The target was a glutathione S-transferase from Legionellaceae: MKLYYTKSACSLAVRIVLNELGRTFQEEEVDLRAKRTKTEENYLEINPKGAVPALRLDNGDILTENQIILQYLADITPGQKLLAPVGDLLRYHTLEWVNYIATELHKTVGMFFHPNLQEETKNLFMSMVMARLNYINEQLAKGPYLMGDHFTLPDAYLFVILRWAHYFKMDLSTYKNLDRFMNIVGERPAVVTSLQQEKQ

The starting design was an 82-residue minibinder: EKVTIQARIFQLNDKFYVHLTAIFKKGEDVDDIEFNVYILKDYDMDKASPVKKLDYKGLFEEFKKYGVSKEKFDKIIKEILQ

Co-folded model of the target and the binder:
Amino acid sequence: MKLYYTKSACSLAVRIVLNELGRTFQEEEVDLRAKRTKTEENYLEINPKGAVPALRLDNGDILTENQIILQYLADITPGQKLLAPVGDLLRYHTLEWVNYIATELHKTVGMFFHPNLQEETKNLFMSMVMARLNYINEQLAKGPYLMGDHFTLPDAYLFVILRWAHYFKMDLSTYKNLDRFMNIVGERPAVVTSLQQEKQ
Amino acid sequence: EKVTIQARIFQLNDKFYVHLTAIFKKGEDVDDIEFNVYILKDYDMDKASPVKKLDYKGLFEEFKKYGVSKEKFDKIIKEILQ
Repeated sequence: MKLYYTKSACSLAVRIVLNELGRTFQEEEVDLRAKRTKTEENYLEINPKGAVPALRLDNGDILTENQIILQYLADITPGQKLLAPVGDLLRYHTLEWVNYIATELHKTVGMFFHPNLQEETKNLFMSMVMARLNYINEQLAKGPYLMGDHFTLPDAYLFVILRWAHYFKMDLSTYKNLDRFMNIVGERPAVVTSLQQEKQ
Repeated sequence: EKVTIQARIFQLNDKFYVHLTAIFKKGEDVDDIEFNVYILKDYDMDKASPVKKLDYKGLFEEFKKYGVSKEKFDKIIKEILQ
């Protein structure tokens, strides 16, 4: 299978999960402005939505949407510990976190990539971000991970979005549980490898 | 010229696994390849050992501690460098 990615984009969560699962994959870097791959393919022919991640499967099919790709990778990997089986309530609490991050955190922190935000718009989105980070920080008191003692799918996604928050210099200094989370997740073998792979 | 960074999980024996990362250029002499090694008990990624940065010779010595034969070691190396 092949991961279409952009450095430091939300596709890093898919890379982290691939490495956590010990799965082999090919990778293709995408220039999101030009909508072309590093090998000069037209990216809109691969994913008409023009976004990363996209995952090309072994049968040639293309799967998109970060939260869906994460579920698929867990579900096809025998013996994985990132997502509970279908019908187990823990599965749906895990997916509840993935969905919350995708809609409530990714889409608010991600607004700060916009080059021309007016100050009033920045203030609105900052207040939304801080409310969500405060909630997540409180929940991580039970930690060190979102589901407790074990790393699961939403932890990979949260790690990536918190990297954006740090990149934008958002003041997270009062959120001690977020800081602990970032340190513990950042030291995981798969996360170390994932960051190294994107640095080349 | 391109650096390849490839990670896989291999079973060493009944109780131990390795998260093995190889950092290499295709066609590079295996003696020049860097390996990052994390030992895992019971396939538990939450409790990985501290990293060991090993060369090819040091990697074989580490794997021998877990009962890995030369034959199995050679198969693992072939697989991680593909």

The site spanned the target's helix from Pro189 to Gln197 and loops around Gly22 and His150. The binder's first strand lay along Gln197, Thr193 and Gly22, while its His19, Tyr38 and Ala48 surrounded target Pro189. Binder Thr21 hydrogen-bonded to target Thr193, and binder Asp46 formed a salt bridge with target Arg188.

All structures and outcomes here came from a prediction model, and real binding may differ. Each candidate was built on the best design so far, the reference, and compared with it.

## Candidate 1

Alanine in place of Ile5, with lysine in place of Tyr43, gave a large predicted loss. Ile5 had rested against target Gln196 and Gln197, whereas Tyr43 only grazed target Leu21 and Lys81. The model could no longer place the binder reliably. Lost packing or repulsion between the lysines might have contributed.

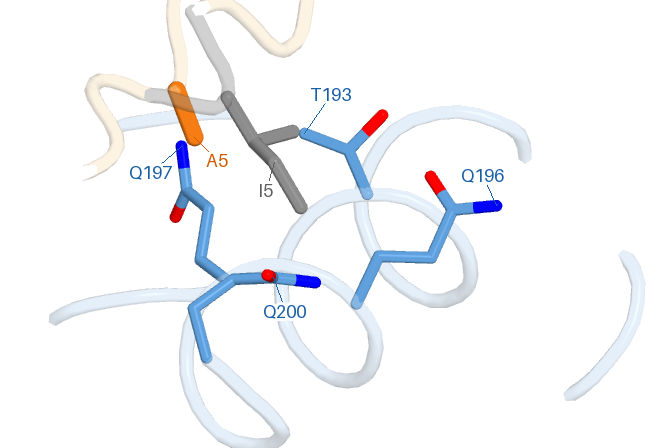
Alanine replaces Ile5 near Thr193, Gln196, Gln197 and Gln200, with the old side chain gray, the new orange and target residues blue. The close-ups each come from a single predicted structure, whose polar contacts are dashed; the discussion ignores those that don't recur across predictions.

## Candidate 2

Threonine in place of Ile5, leucine in place of both Ile9 and Asn36, and alanine in place of Tyr43 left the prediction essentially unchanged. The binder shifted, however. Thr5 hydrogen-bonded to target Glu27, Leu9 stayed against target Gly22, Leu36 met target Gln196, and Ala43 had no lasting partner. New contacts with target Phe25, Gln26 and Thr39 apparently offset those lost at Pro189, Thr193 and His150. Nothing was carried forward.

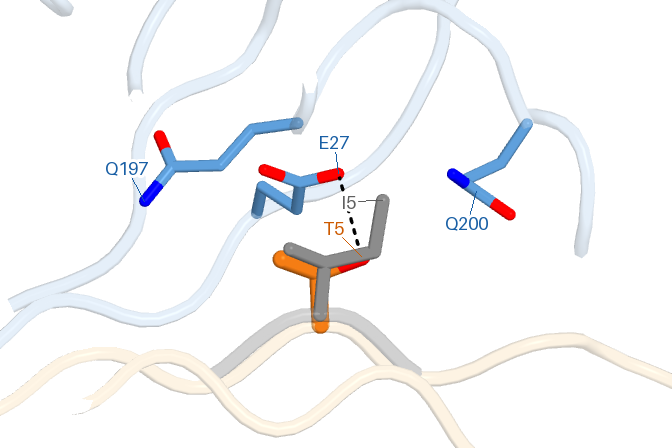
Threonine replaces Ile5 near target Glu27, Gln197 and Gln200, with the old binder overlaid on the new pose.

## Candidate 3

The calculation strongly disfavored tyrosine in place of Ile9 combined with phenylalanine in place of Tyr38. The original residues had touched target Gly22 and Pro189, respectively, and the candidate had no trustworthy pose. A ring may have been too bulky beside the glycine, though the missing hydroxyl at position 38 could also have mattered.

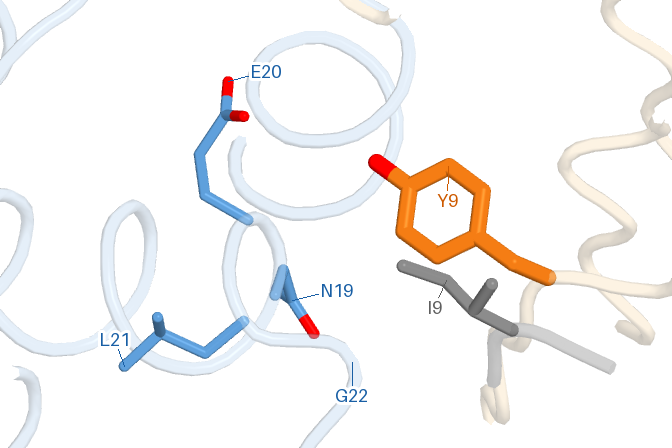
Tyrosine replaces Ile9 beside target Asn19, Glu20, Leu21 and Gly22.

## Candidate 4

Glutamine in place of Met45 produced a predicted gain. The methionine had only brushed target Glu20, Arg188 and Pro189, while the glutamine hydrogen-bonded to the Glu20 backbone. An amide offers a donor that methionine lacks, which plausibly suited this polar spot. This candidate became the reference.

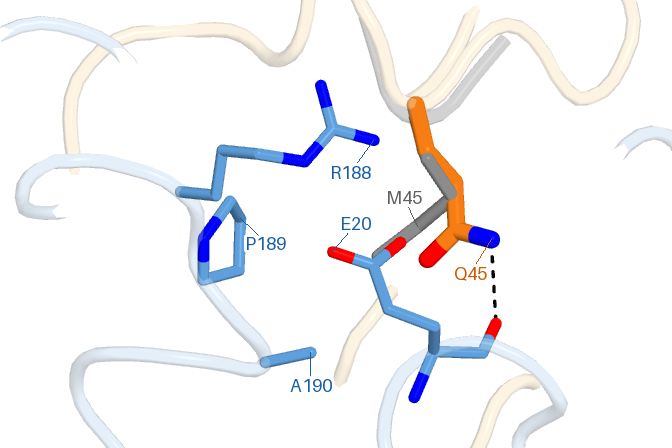
Glutamine replaces Met45 near target Glu20, Arg188, Pro189 and Ala190.

## Candidate 5

With threonine in place of Ile5 and serine in place of Arg8, the design was superior by the score. Thr5 preserved isoleucine's packing against target Gln196 and Gln197 and its backbone bond to Gln197, and added hydrogen bonds to Gln200. Ser8 exchanged arginine's contact with target Thr24 for a hydrogen bond to the Gly22 backbone. Binder His19 also gained a bond to target Thr193. Small hydroxyl residues seemed to suit this strand, although neither mutation could be credited alone. Both were kept.

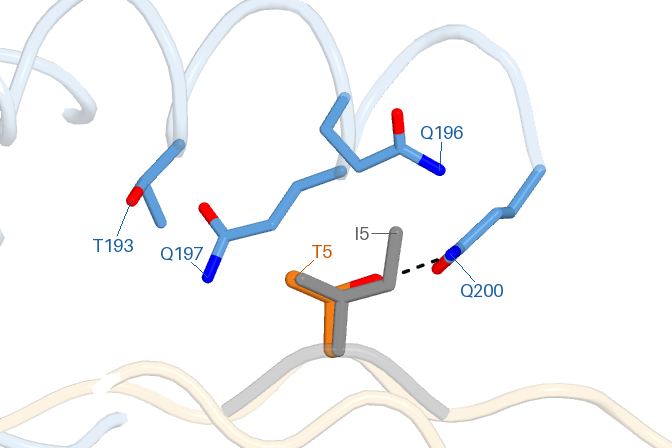
Threonine replaces Ile5 alongside target Thr193, Gln196, Gln197 and Gln200.

## Candidate 6

The predicted effect of threonine in place of Ala7 was strongly negative. Alanine's methyl group had sat against target Thr193, and this one mutation left the binder without a dependable placement. Probably there was too little room for a branched side chain.

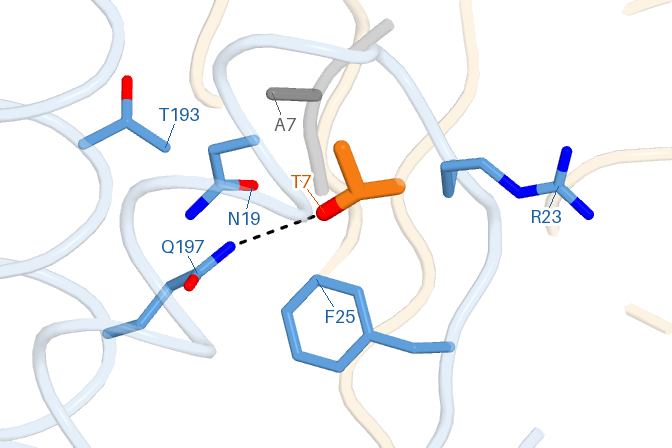
Threonine replaces Ala7 near target Asn19, Arg23, Phe25, Thr193 and Gln197.

## Candidate 7

Isoleucine in place of Val3 made no appreciable difference to the prediction. It turned a glancing contact with target Gln200 into fuller packing, but nonpolar contact with a flexible terminal residue was apparently worth little. The reference kept valine.

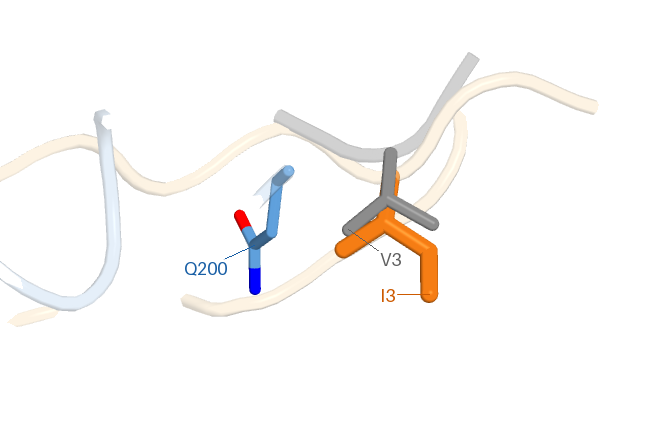
Isoleucine replaces Val3 next to target Gln200.

## Candidate 8

Glutamine in place of Ala7 and isoleucine in place of Thr21 together brought a large predicted loss. Both original residues had engaged target Thr193, alanine through packing and threonine through a hydrogen bond that isoleucine's side chain cannot make. No convincing complex emerged, consistent with crowding at position 7, though either mutation could have been responsible.

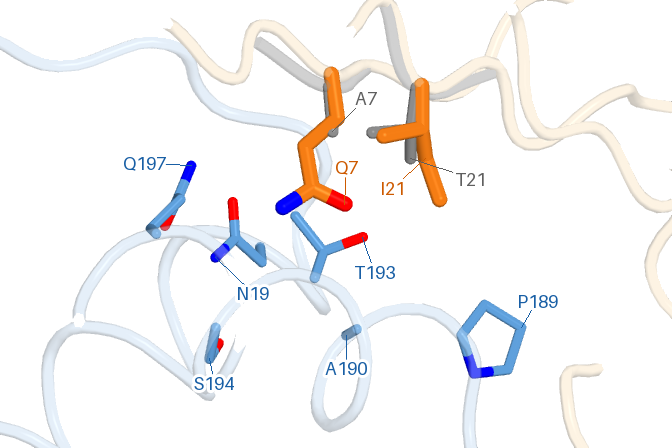
Glutamine replaces Ala7 and isoleucine replaces Thr21, overlaid on the earlier pose near target Asn19, Pro189, Ala190, Thr193, Ser194 and Gln197.

## Candidate 9

A candidate with leucine in place of Thr4, asparagine in place of both Ala7 and Thr21, and threonine in place of Gln45 was far inferior by the score. Its pose was too uncertain to interpret. Thr4 had been peripheral, but the other mutations altered two partners of target Thr193 and shortened the residue bonded to target Glu20. Enlarging Ala7 was again a suspect.

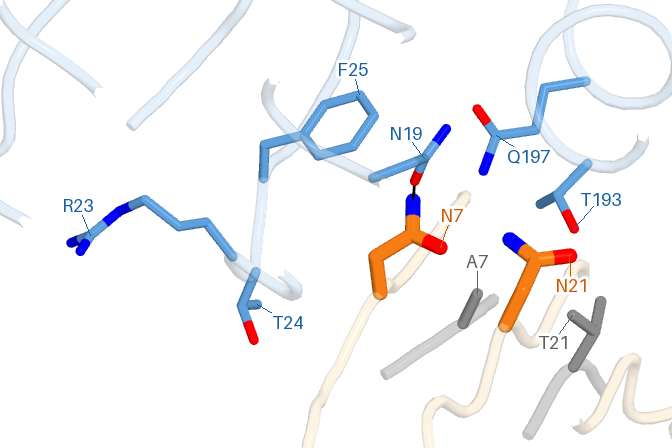
Asparagines replace Ala7 and Thr21 near target Asn19, Arg23, Thr24, Phe25, Thr193 and Gln197.

## Candidate 10

Proline in place of Thr5 was heavily disfavored by the calculation. Threonine had used backbone and side chain to bond with target Gln197 and Gln200. Proline has neither a backbone NH nor a hydroxyl and fits poorly in strands, which probably explained why the model found no reliable pose.

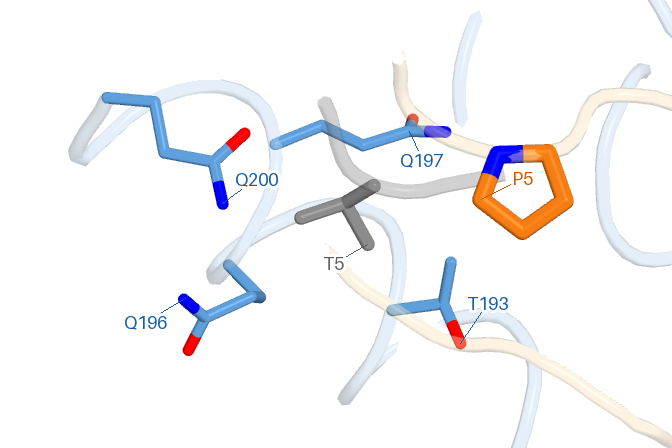
Proline replaces Thr5, overlaid on the earlier pose beside target Thr193, Gln196, Gln197 and Gln200.

## Candidate 11

For tyrosine in place of His19, the predicted effect was positive. Histidine had lain against target Pro189 and Ala190 and hydrogen-bonded to Thr193. Tyrosine gave up that bond but kept the packing and reached target Asn19, touching it and bonding to its backbone. The longer aromatic side chain seemed to span this surface better, and it entered the reference.

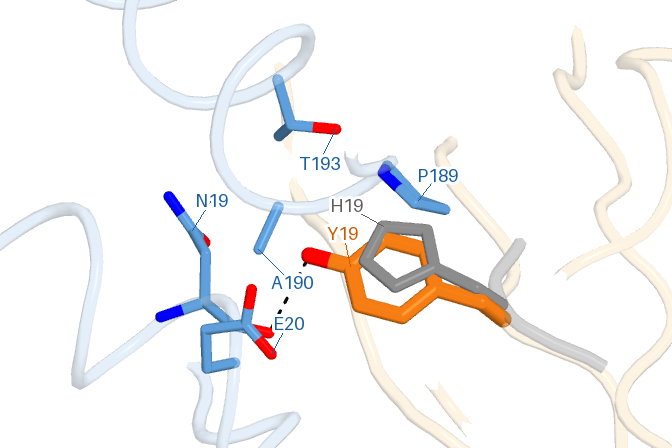
Tyrosine replaces binder His19 near target Asn19, Glu20, Pro189, Ala190 and Thr193.

## Candidate 12

A large predicted loss followed from arginine in place of Gln6, alanine in place of Ile9, phenylalanine in place of Tyr19 and valine in place of Ala48. Gln6 had hardly met the target. The other mutations trimmed the side chain at target Gly22, removed the hydroxyl near target Asn19 and added bulk against target Pro189. With no credible pose, their effects could not be separated.

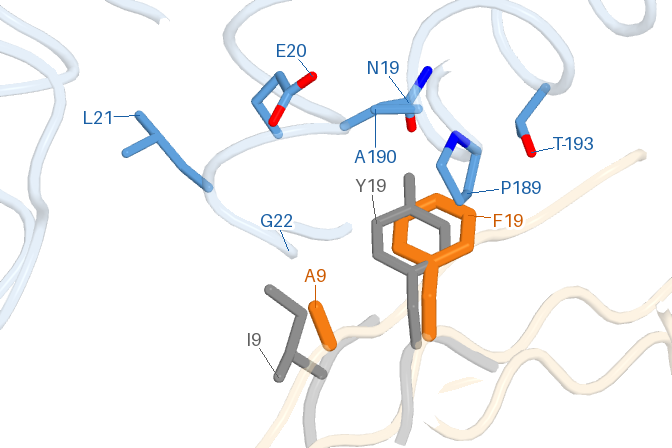
Phenylalanine replaces Tyr19 and alanine replaces Ile9 near target Asn19, Glu20, Leu21, Gly22, Pro189, Ala190 and Thr193.

## Candidate 13

Methionine in place of Val3, alanine in place of Ser8, and glutamine in place of both Tyr38 and Asp46 made the design much inferior by the score. Asp46 had engaged target His150, Phe151 and Arg188, whereas Gln46 bonded only to the Asp149 backbone. Ala8 lost serine's bond to target Gly22, and Met3 loosened from target Gln200, though Gln38 still touched target Pro189. Binder Tyr19 also lost target Asn19 and Ala190. New bonds to the backbone of target Leu21 and Gly22 apparently could not compensate.

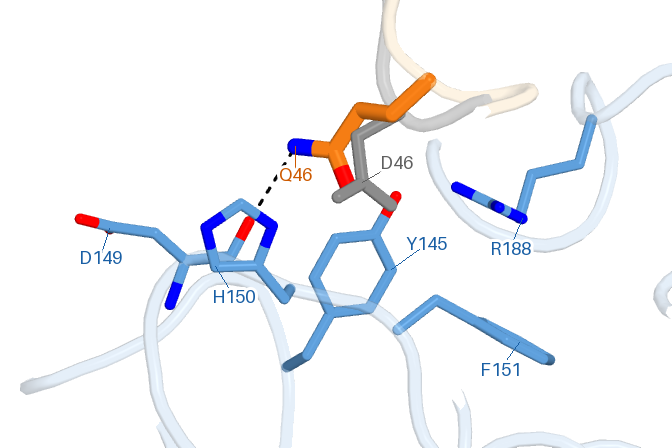
Glutamine replaces Asp46 near target Tyr145, Asp149, His150, Phe151 and Arg188.

## Candidate 14

The calculation favored aspartate in place of Val3, glutamine in place of Thr4, threonine in place of Ile9 and asparagine in place of Asp46. Asn46 traded the salt bridge with target Arg188 for a hydrogen bond, stayed against His150 and bonded to the backbones of both Asp149 and Phe151. An amide of aspartate's length evidently fitted this loop. Thr9 replaced packing against target Gly22 with a bond between backbones, while Asp3 and Gln4 only skimmed target Gln200.

Elsewhere, binder Asp42 formed a salt bridge with target Lys81, binder Tyr43 bonded to the target's Leu21 backbone, and binder Tyr19 met target Thr193. Binder Tyr19, Thr21 and Gln45 each lost a hydrogen bond. No single cause stood out, and all four mutations were carried forward.

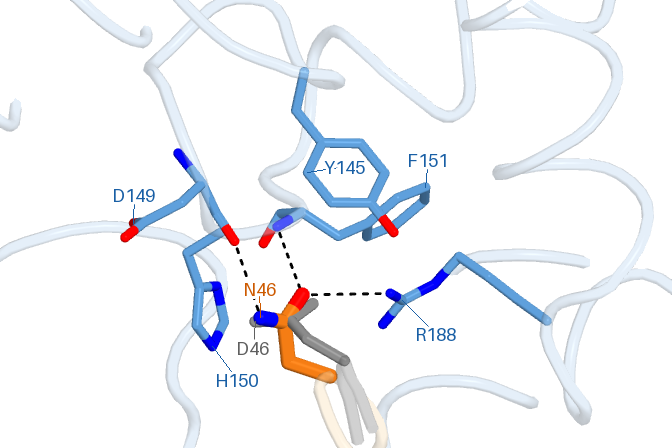
Asparagine replaces Asp46 near target Tyr145, Asp149, His150, Phe151 and Arg188.

## Candidate 15

Glutamine in place of Lys2 gave a predicted loss. Lysine had scarcely reached target Gln200, and glutamine made no persistent contact, so local interactions explained little. The effect may have been indirect: binder Thr5 lost its backbone bond to target Gln200, and binder Asp42 its salt bridge with target Lys81.

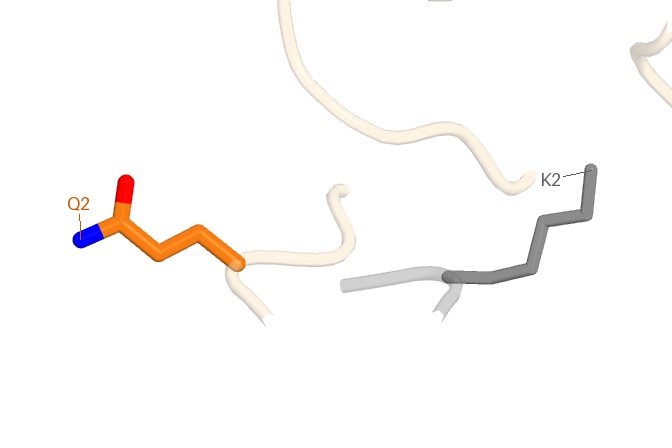
Glutamine replaces Lys2, with the old binder overlaid on the new pose and no target residue close enough to draw.

## Candidate 16

Restoring threonine in place of Gln4 was neutral by the score. Both residues only brushed target Gln200, though binder Tyr43 lost contact with target Thr77. Gln4 stayed in the reference, but had probably contributed little to candidate 14's predicted gain.

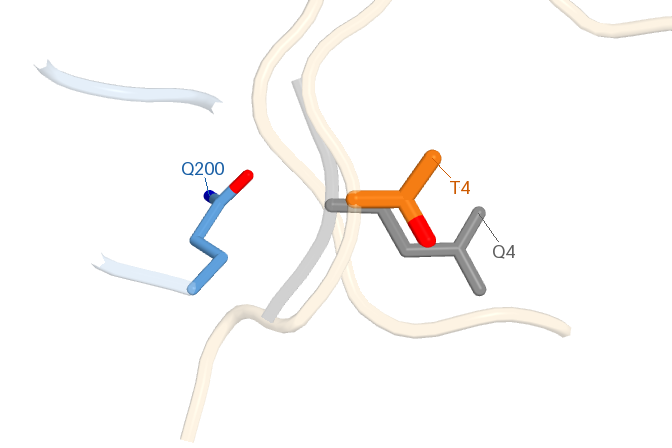
Threonine replaces Gln4 next to target Gln200.

## Candidate 17

Glycine in place of Ala48 had a strongly negative predicted effect. Removing the methyl group ended this residue's contact with target Pro189 and may have loosened the binder's loop. Binder Val51 now met the proline and two earlier hydrogen bonds returned, but binder Tyr19, Asp42 and Tyr43 lost contacts with target Thr193, Lys81 and Thr77, respectively.

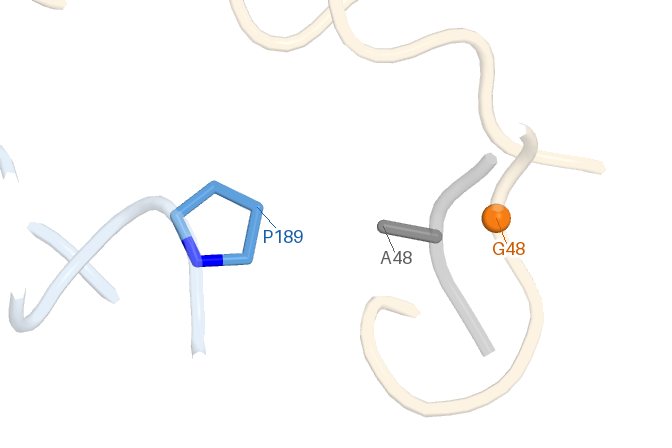
Glycine replaces Ala48 opposite target Pro189.

## Candidate 18

Valine in place of Thr9, leucine in place of both Ile23 and Asn46, and tryptophan in place of Tyr43 were together strongly disfavored by the calculation. The binder could not be positioned with confidence. Leu46 lacked the amide suited to target Asp149, Phe151 and Arg188, and Trp43 put a larger ring where tyrosine had bonded to target Leu21. These seemed likelier causes than position 9, which bonded through its backbone, or the peripheral position 23.

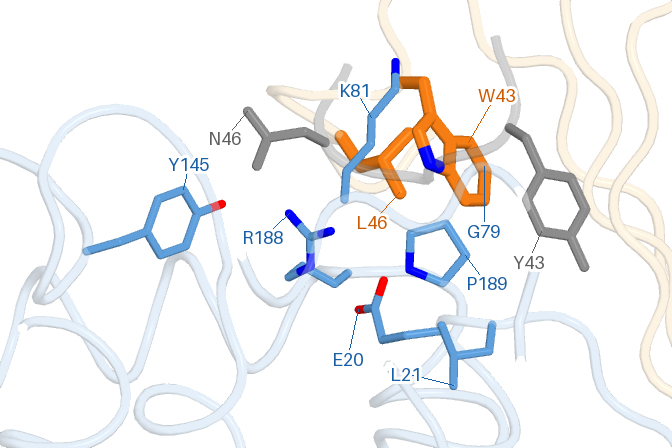
Leucine replaces Asn46 and tryptophan replaces Tyr43 near target Glu20, Leu21, Gly79, Lys81, Tyr145, Arg188 and Pro189.

## The resulting design

Candidate 14 was the best overall, with a confidently modelled interface and a large predicted gain over the start: EKDQTQASTFQLNDKFYVYLTAIFKKGEDVDDIEFNVYILKDYDQNKASPVKKLDYKGLFEEFKKYGVSKEKFDKIIKEILQ

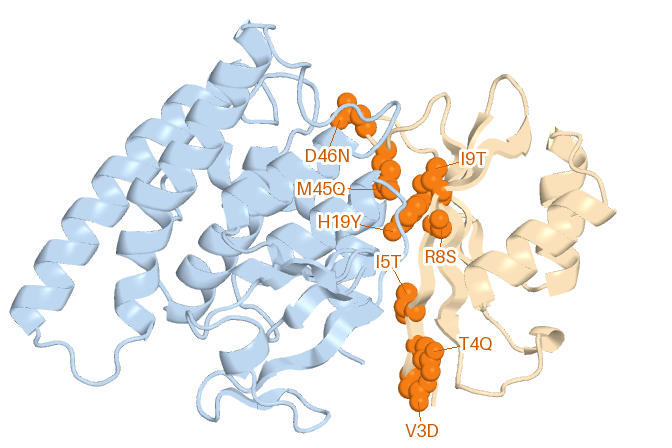
The final complex shows the target in pale blue, the binder in pale orange and side chains differing from the start as orange spheres.

The predictions favored small hydroxyl residues along the binder's first strand: Thr5 facing target Gln196, Gln197 and Gln200, and Ser8 and Thr9 at target Gly22. Around target Pro189 they favored the long aromatic Tyr19 and the methyl of Ala48, with Tyr38 retained alongside. In the binder's loop they favored amides that could reach target backbone: Gln45, finally bonded to Asn19 and Ala190, and Asn46 at Asp149 and Phe151. Binder Asp42, Tyr43 and Asp44 completed the patch at target Lys81, Leu21 and His150. The preferences at positions 8, 9 and 46, and for threonine at 5, rested on combined mutations and were less certain.

The clearest things to avoid, by the calculation, were enlarging Ala7, proline at position 5, glycine at 48 and glutamine at 2. Longer or nonpolar residues at 46 were also suspect, while the substitutions tested singly at positions 3 and 4 mattered little.